# An antibody Fv against a Spirochaetales helix-turn-helix transcriptional regulator

Target, a helix-turn-helix transcriptional regulator from Spirochaetales (possibly a single domain of it): MINLDKYILTPDEMLHRIADNEKARRKNMHLTQEELARRSGVSLGSLRRFEQTGDISLESLMKIAIVLNETDNLIKLFAESDPEYKSMEELLNAKRRKS

Starting heavy and light variable domains, each numbered sequentially: VH: QVQLQESGPGLVKPSQTLSLTCSFSGFSSSTSEYTFGWIRQPSGKGLEWLAHIYWSGSTKYNPSLKSRLTISKDTSKNQVSLKITSVTAADTAVYFCARSDYGASQFADWGQGTLVTVSS VL: DIQMTQSTSSLSASVGDRVTITCRASQDVLKFVSWYQQKPGKAVKLLIYYSSKLQSGVPSRFSGSGSGTDYTLTISSLQQEDFATYFCLQYWSKPRTFGQGTKLEIK

A model of the two together, with the target as the first chain:
């Protein structure tokens, strides 16, 4: 059984986990490192370093995330949302569809 | 259960390259979820972390030794290797390989160690 | 580099004693400290990780605590098999660094 305490990761381990997840997504989308680098505008050297070590700038990570369809989780970091505001926005959208 | 076994040359001359191999065996677990590291201990002294490799291929090195160290893996042989170039007497130590689960670095499983002596 | 200092290099105790081993970090390591047991001729054993989490298969007489820079390993009732050398490791920052060890000897 997986020990949930083993998910308490250091920053370096989190970076490597994110890099491993990115690599798996890229392969599932049948993209080579060269193709992802070209589409994202991140240099091939930076992409290779990221997949090897987890080191990457935040801007480069965002560019990769756009190509791999993973922006939603990134823009939610440190986000604070008022449940009332979300409810009001949903309510207003529902009224517009009915009208 | 994975068992770890270090293998090394025993004796190495100064300025040569030290090559170490860690073989692992066990049943059923995929090694893709593991991180393997090398730690050494000079006689009567403390432990020193050298390097680790994620099974995905990512590597990290002790910065004080980085230019001399290479960690690698061979998936077909279930092996992790370490090379140390330009050895000196300061590299005389017992060398351990160790494994962590799920990409963590709390070295949960260790080999028994292999002694390497650097002597002319 | 973060230095880990075990101020006691050797400690004598008797079976049944409560033993505390300390480790001090040169800066905050945010509880990313693990403790290891080393016996001659045997594989090193992980005891405690993340300051206070007990590794699977380790007897409950071992416990860990601490935060910030000060960390402790406690053996609540010393057994014959507990005479060994104990090391702390910080793994918050690279390079990962060990304390110099505390040898626990039979009195």
């Amino acid at each position: 059984m997986i020990n949930l305490d083993k998910y308490i990761l250091t920053p370096d381990e989190m970076l490597h986990r994110i890099a491993d997840n990115e690599k798996a997504r890229r392969k599932n989308m049948h993209l080579t490192q060269e193709e992802l680098a070209r589409r994202s505008g991140v240099s091939l050297g930076s992409l290779r370093r990221f997949e090897q070590t987890g080191d990457i700038s935040l801007e480069s990570l965002m560019k990769i995330a756009i190509v791999l369809n993973e922006t939603d989780n990134l823009i939610k970091l440190f986000a604070e949302s008022d449940p009332e505001y979300k409810s009001m926005e949903e309510l207003l959208n529902a009224k517009r569809r009915k009208s | 259960q994975v068992q770890l076994q270090e293998s090394g040359p025993g004796l190495v001359k100064p300025s040569q390259t030290l090559s170490l191999t860690c073989s692992f065996s066990g049943f059923s677990s995929s090694t893709s979820e593991y991180t393997f590291g090398w730690i050494r201990q000079p006689s009567g002294k403390g432990l020193e972390w050298l390097a680790h490799i994620y099974w995905s291929g990512s590597t990290k090195y002790n910065p004080s030794l980085k230019s001399r160290l290479t960690i690698s893996k061979d998936t077909s042989k279930n092996q992790v290797s370490l090379k140390i170039t330009s050895v000196t007497a300061a590299d005389t130590a017992v060398y351990f390989c160790a494994r962590s689960d799920y990409g963590a670095s709390q070295f949960a499983d260790w080999g028994q160690g292999t002694l390497v002596t650097v002597s002319s | 580099d973060i230095q880990m200092t075990q101020s006691t290099s050797s400690l004598s105790a008797s079976v049944g004693d409560r033993v505390t081993i300390t480790c001090r970090a040169s800066q905050d390591v945010l509880k990313f400290v693990s403790w290891y047991q080393q016996k001659p001729g045997k594989a090193v054993k992980l005891l405690i990780y993340y300051s206070s989490k007990l590794q699977s298969g380790v007897p409950s007489r071992f416990s860990g605590s601490g935060s910030g820079t000060d960390y402790t390993l406690t053996i609540s009732s010393l057994q014959q098999e507990d005479f060994a050398t104990y090391f702390c490791l910080q793994y918050w920052s690279k390079p990962r660094t060990f304390g110099q060890g505390t040898k626990l000897e039979i009195k």

None of these antibodies was made or assayed; all structures and binding effects were computed.

## The second heavy-chain loop

Engineered into the starting design, heavy p.Tyr54Asn in CDR-H2 was predicted to loosen binding. It replaced an aromatic ring with a small amide, but neither antibody was placed reliably on the target, so no contact could explain the loss.

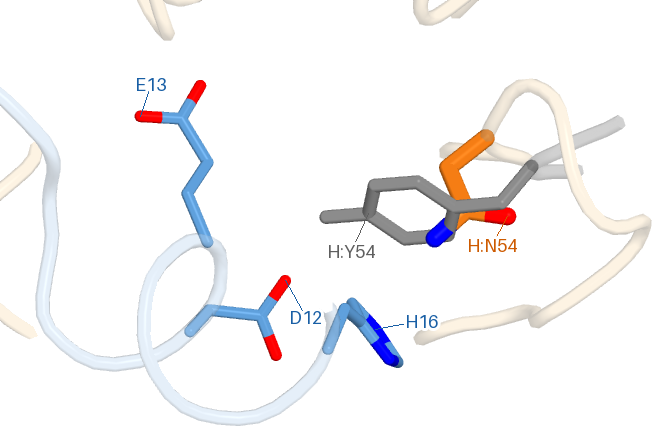
Heavy p.Tyr54Asn with target Asp12, Glu13 and His16 (old side chain gray, new one orange, target blue). Here and below, any dashes link polar atoms that lie close in one sampled model; the text follows the consensus of the predictions, so the two can differ.

The next candidate, heavy p.Ser56Tyr, was computed to reduce affinity. It added considerable bulk to the same loop, although the uncertain docking left the cause open.

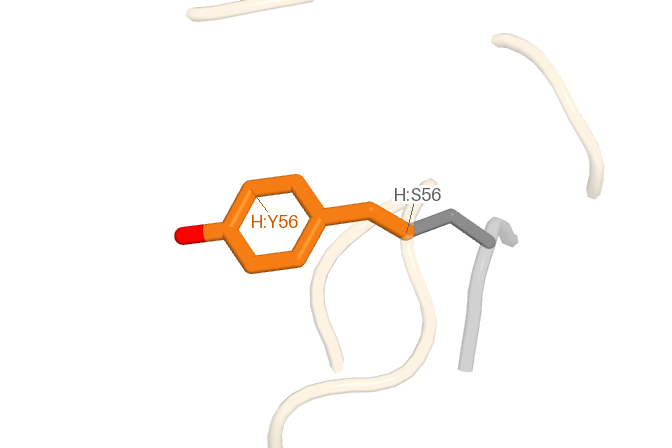
Heavy p.Ser56Tyr, with the old binder laid onto the new pose and no target residue close enough to draw.

With heavy p.Tyr54Leu, the modelled interface was likely worse than that of the starting design. No trustworthy contacts were available, but the failure of both asparagine and leucine suggested that neither polarity nor hydrophobicity alone could replace this tyrosine.

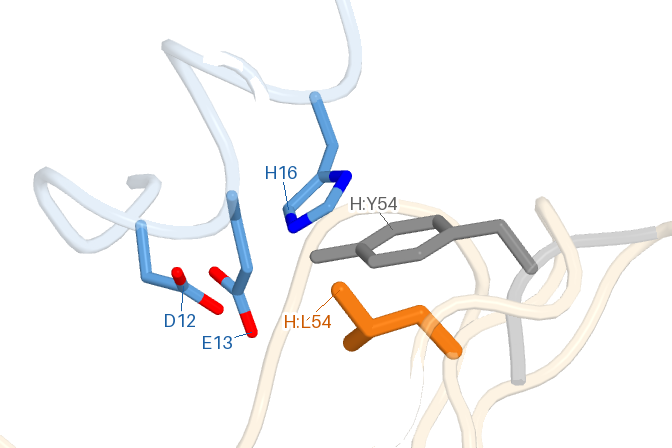
Heavy p.Tyr54Leu with target Asp12, Glu13 and His16.

## The light-chain surface

Once light p.Lys94Tyr was introduced into CDR-L3, binding was expected to stay about level. Trading a positive charge for a ring left the binding mode unresolved, and the substitution was not kept.

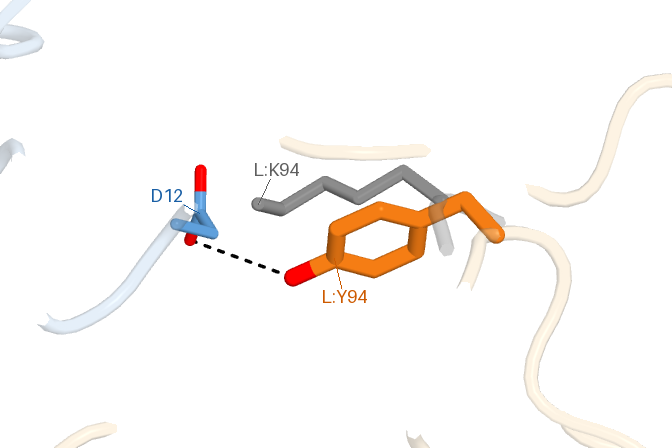
Light p.Lys94Tyr with target Asp12.

Light p.Tyr49Lys probably made a worse binder, according to the prediction. It put a flexible, charged side chain into the framework just before CDR-L2, with no dependable structure to show the consequences.

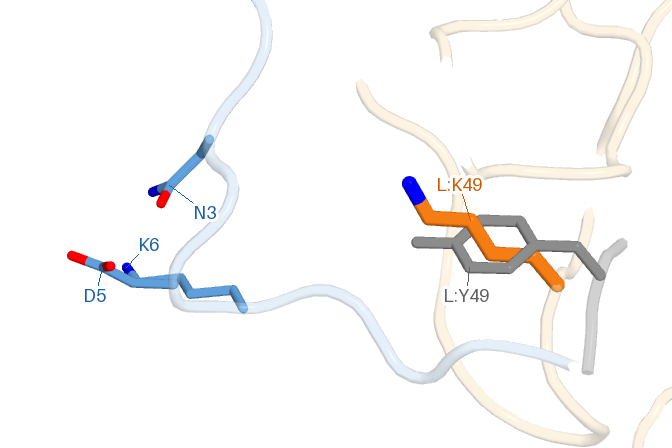
Light p.Tyr49Lys with target Asn3, Asp5 and Lys6.

At the same position, light p.Tyr49Ile was also predicted to loosen binding. Tyrosine thus outperformed both a charged and a branched hydrophobic replacement, though whether it served the target or the antibody's own fold was unclear.

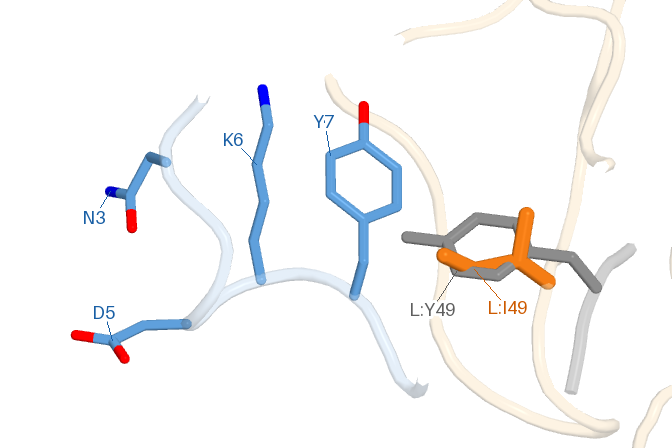
Light p.Tyr49Ile with target Asn3, Asp5, Lys6 and Tyr7.

Light p.Tyr50Ser, in CDR-L2, was modelled as affinity-reducing. Serine retained a hydroxyl but gave up the ring, so aromatic surface may have mattered, although the complex remained too uncertain to confirm this.

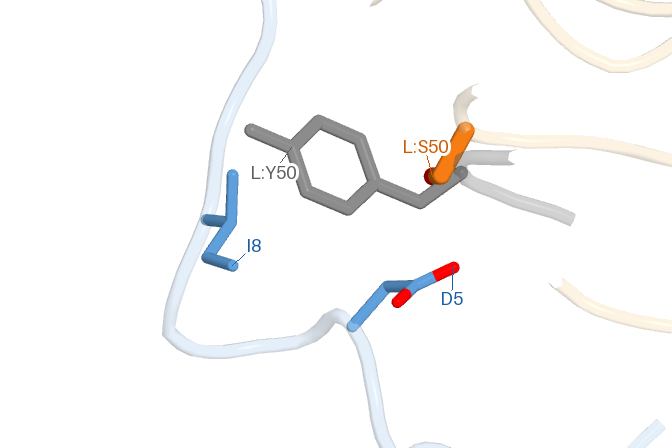
Light p.Tyr50Ser with target Asp5 and Ile8.

For light p.Phe32Ile in CDR-L1, the computed interface was likely poorer than the original. The position stayed hydrophobic while losing its flat ring, and again no reliable contacts accounted for the result.

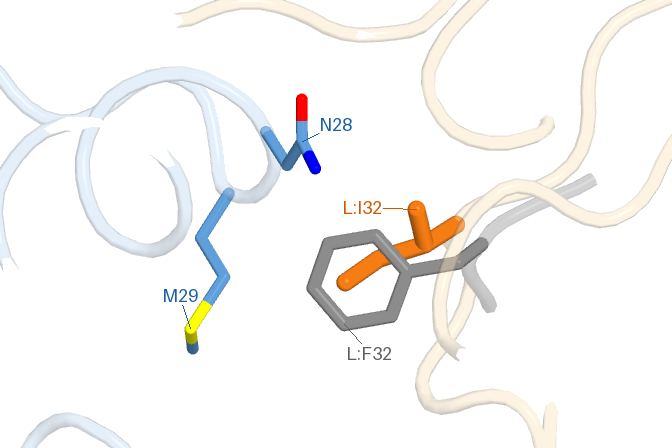
Light p.Phe32Ile with target Asn28 and Met29, the old binder laid onto the new pose.

## Across the heavy and light loops

When heavy p.Lys60Asn was combined with light p.Phe32His, binding was expected to remain about the same. The pair removed a charge from CDR-H2 and put a more polar ring in CDR-L1. Without a settled orientation, two harmless changes could not be distinguished from two that cancelled, and neither was retained.

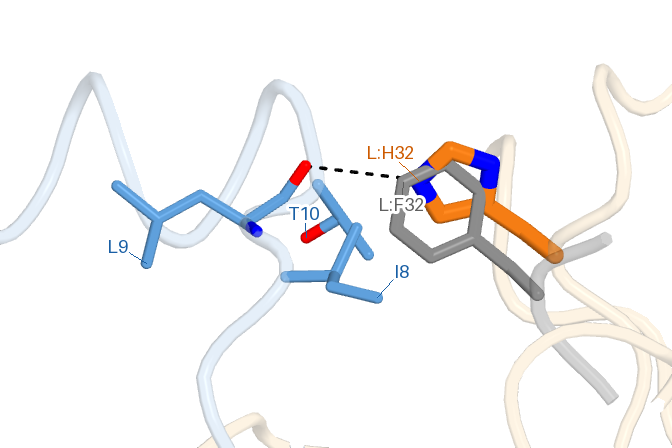
Light p.Phe32His with target Ile8, Leu9 and Thr10.

Heavy p.Ser105Asn in CDR-H3, together with light p.Phe32Met, gave what was predicted to be a worse binder. Docking was still uncertain, and neither substitution could be blamed individually. The starting antibody remained the best design so far.

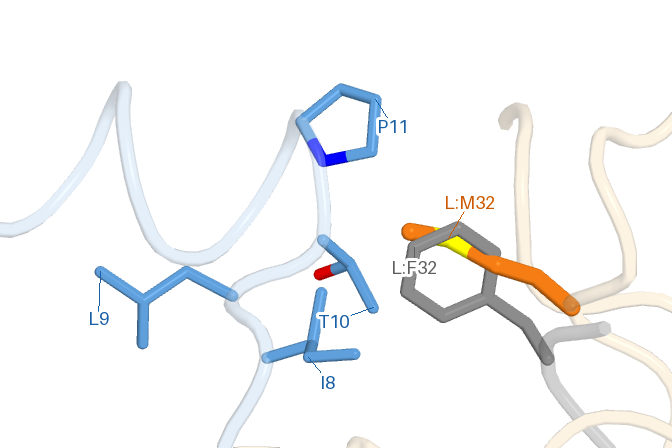
Light p.Phe32Met with target Ile8, Leu9, Thr10 and Pro11.

Engineered into that antibody, heavy p.Ser58Gln and heavy p.Ala104Arg were predicted to tighten binding greatly, and a well-defined complex emerged for the first time. In CDR-H2, heavy Gln58 hydrogen-bonded to the backbone of target His16 and rested against His16 and Gln52. In CDR-H3, heavy Arg104 hydrogen-bonded to the backbone of target Asp5 and lay against Tyr7. The longer polar side chains may have anchored the antibody at two separate points, but their contributions were not isolated. Both were carried forward.

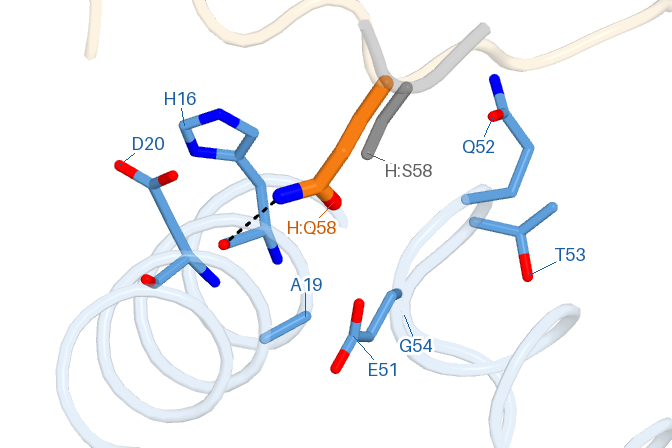
Heavy p.Ser58Gln with target His16, Ala19, Asp20 and Glu51 to Gly54.

Heavy p.Thr35Tyr, in CDR-H1, was computed to enhance affinity. Threonine had made no steady contact with the target, whereas tyrosine both packed against and hydrogen-bonded to target Glu13. Its length and terminal hydroxyl plausibly suited a carboxylate that threonine could not reach. This apparently outweighed losing the salt bridge from heavy Glu33 to target Arg17 and the packing of heavy Tyr102 on target His16, and the substitution was kept.

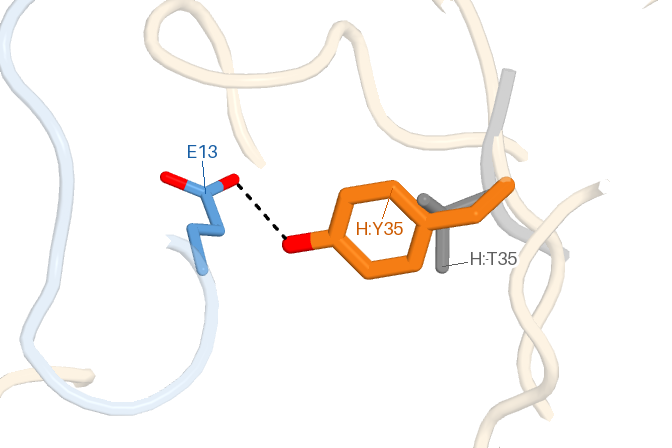
Heavy p.Thr35Tyr with target Glu13.

## The surface around target Asp12 and His16

With heavy p.Lys60Arg, the predicted interface was likely better than that of the best design so far. Lysine had packed on target Asp12, formed salt bridges with Asp12 and Asp55, and hydrogen-bonded to the Thr53 backbone. Arginine kept all but the Asp55 bridge and added packing on Thr53. Elsewhere, heavy Ser56 came to rest on target His16, and light Lys94 gained a salt bridge with target Asp12. The broad guanidinium group may have seated the loop more snugly while preserving its charge. This substitution was also adopted.

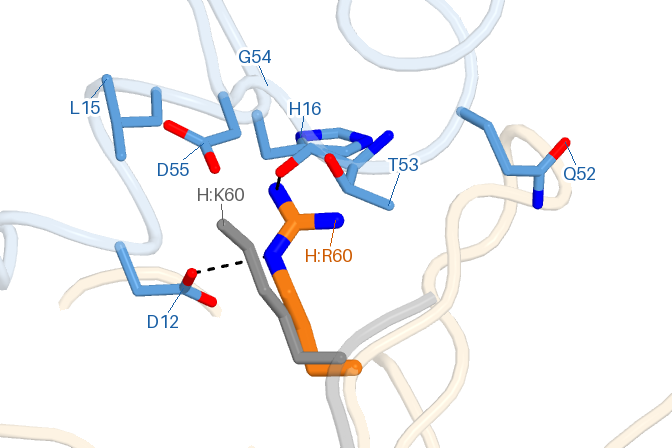
Heavy p.Lys60Arg with target Asp12, Leu15, His16 and Gln52 to Asp55.

Once heavy p.Gln58Thr and heavy p.Arg104Gln were introduced, binding was expected to decrease. Threonine hydrogen-bonded to target His16 but lacked glutamine's bond to its backbone, and packed on Thr53 instead of Gln52. Heavy Trp55 and Ser56 both lost hold of target His16. Heavy Gln104 lay against target Tyr7, where arginine had by then only grazed Lys6 and Tyr7. The weakened grip on the histidine offered a plausible explanation, though the paired substitutions prevented a firm assignment.

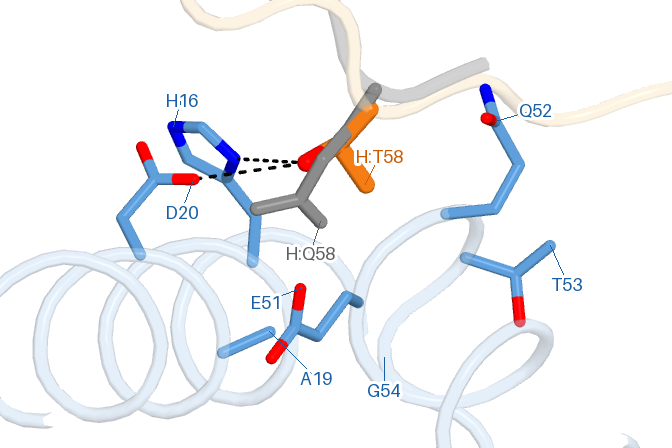
Heavy p.Gln58Thr with target His16, Ala19, Asp20 and Glu51 to Gly54.

Heavy p.Ser56Tyr, revisited in the best design so far, probably made a far worse binder in the model. Serine had hydrogen-bonded to and packed against target His16, while tyrosine merely brushed Asp20. Heavy Trp55 also lost its packing on the histidine, and a new bond to it from heavy Gln58 did not compensate. As tyrosine had fared poorly in the starting antibody too, the position seemed better suited to a small side chain.

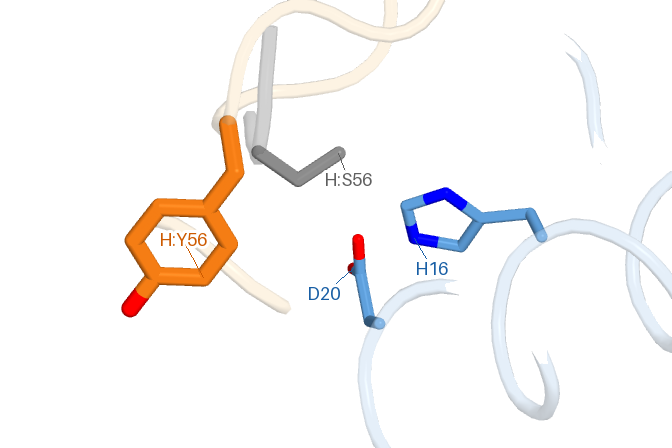
Heavy p.Ser56Tyr with target His16 and Asp20.

Heavy p.Tyr54Arg was predicted to loosen binding greatly. Tyrosine had hydrogen-bonded to target Asp12 and packed on Glu13 and His16. Arginine kept only the His16 packing and formed a salt bridge with Asp20, bringing its charge close to the similarly charged target Arg17. Heavy His52 and Gln58 gained hydrogen bonds to target His16, but heavy Trp55 and Ser56 lost contact with it, the serine bonding to Asp20 instead. Repulsion may have contributed, yet the earlier asparagine and leucine results pointed to a broader need for tyrosine's hydroxyl-bearing ring.

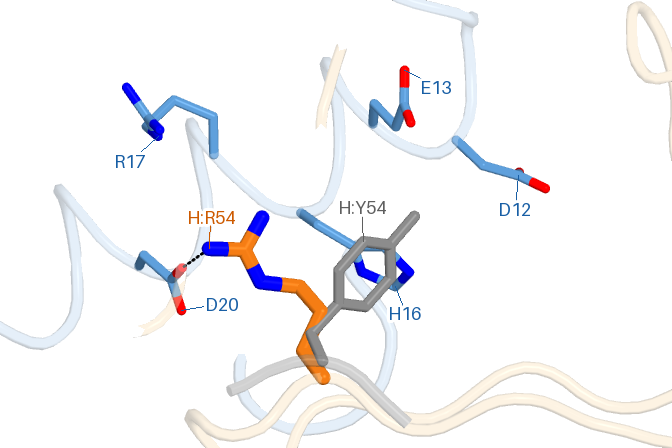
Heavy p.Tyr54Arg with target Asp12, Glu13, His16, Arg17 and Asp20.

Heavy p.Gln58His with light p.Trp92Val was computed to reduce affinity sharply. Histidine kept glutamine's packing partners and added target Ala19 and Glu51, but its backbone hydrogen bond went to Glu51 instead of His16. In CDR-L3, valine still touched target Pro11, with a smaller side chain than tryptophan. Salt bridges formed from heavy Arg60 to target Asp55 and from light Lys53 to target Asp5. However, heavy Ser56 lost its packing on target His16, heavy Thr59 a bond to target Gln52, and light Lys94 its bridge to target Asp12. The new peripheral contacts seemed a poor exchange for central ones, although neither substitution was examined alone.

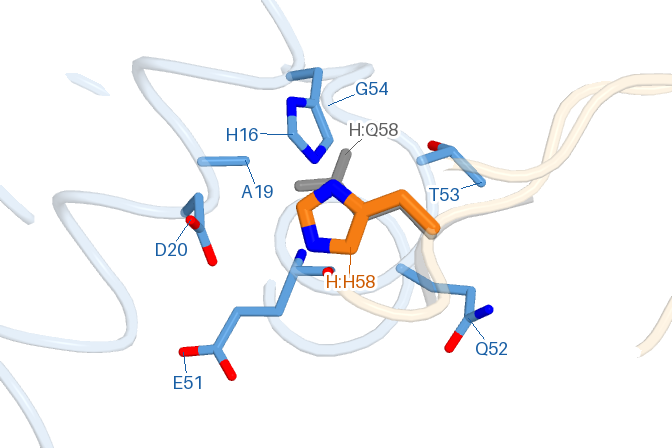
Heavy p.Gln58His with target His16, Ala19, Asp20 and Glu51 to Gly54.

For heavy p.Arg60Leu with heavy p.Gln106Glu, the modelled interface was likely worse than that of the best design so far. Leucine still packed on target Asp12 but lost arginine's salt bridge and both Thr53 contacts. In CDR-H3, glutamate replaced a hydrogen bond to target Glu13 with a close approach of two negative charges. Light Arg96 gained a bridge to target Asp12, but heavy His52 and Tyr54 lost their bonds to it, and Tyr54 its packing on target Glu13. Both substitutions made the antibody less positive opposite an acidic patch, so either could have been responsible.

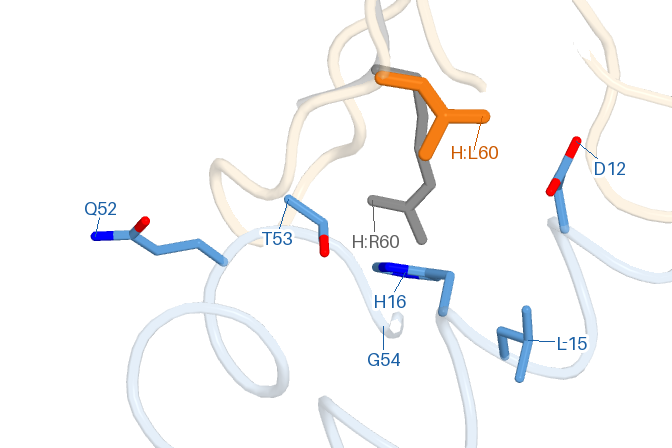
Heavy p.Arg60Leu with target Asp12, Leu15, His16 and Gln52 to Gly54.

## The assembled interface

The best design overall carried heavy p.Thr35Tyr, p.Ser58Gln, p.Lys60Arg and p.Ala104Arg, with an unchanged light chain. It was predicted to bind far better than the starting antibody, through a confidently modelled interface.

Final sequences: VH: QVQLQESGPGLVKPSQTLSLTCSFSGFSSSTSEYYFGWIRQPSGKGLEWLAHIYWSGQTRYNPSLKSRLTISKDTSKNQVSLKITSVTAADTAVYFCARSDYGRSQFADWGQGTLVTVSS VL: DIQMTQSTSSLSASVGDRVTITCRASQDVLKFVSWYQQKPGKAVKLLIYYSSKLQSGVPSRFSGSGSGTDYTLTISSLQQEDFATYFCLQYWSKPRTFGQGTKLEIK

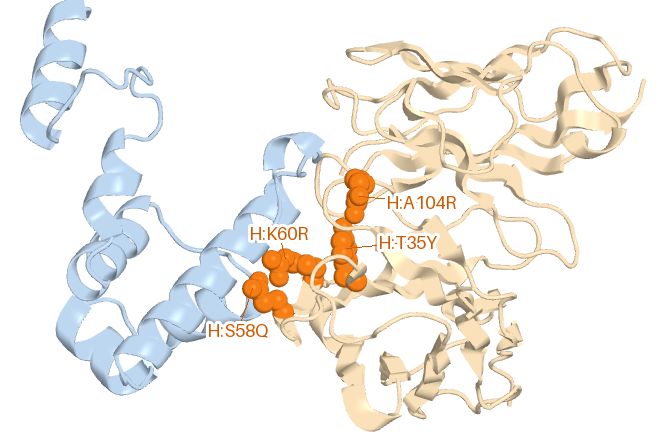
The whole final complex, with the target pale blue, the binder pale orange and side chains differing from the start as orange spheres.

The predictions favored hydrogen-bond donors and positive charge around the target's acidic pair. Target Asp12 took salt bridges from heavy Arg60 and light Lys94 and hydrogen bonds from heavy His52 and Tyr54. Target Glu13 was held by heavy Tyr35, Tyr102, Gly103 and Gln106.

At target His16, they favored a close fit from CDR-H2: aromatic rings at heavy 54 and 55, a small serine at 56 and, on evidence from paired substitutions, glutamine at 58. Heavy Gly57 to Arg60 also secured target Gln52 and Thr53. Heavy Arg104 made no firm contact in the final model, so its role remained uncertain.

Along target Ile8 to Pro11, the favored partners were mainly aromatic: light Phe32, Tyr50, Tyr91 and Trp92, together with heavy Tyr102.

The predictions argued against replacing heavy Tyr54 or light Tyr49, Tyr50 and Phe32 with the non-aromatic residues tried, and against bulk at heavy 56. Less certainly, they disfavored leucine at heavy 60 and an acid at heavy 106. New salt bridges at the rim did not rescue candidates that gave up contacts with target Asp12, Glu13 or His16.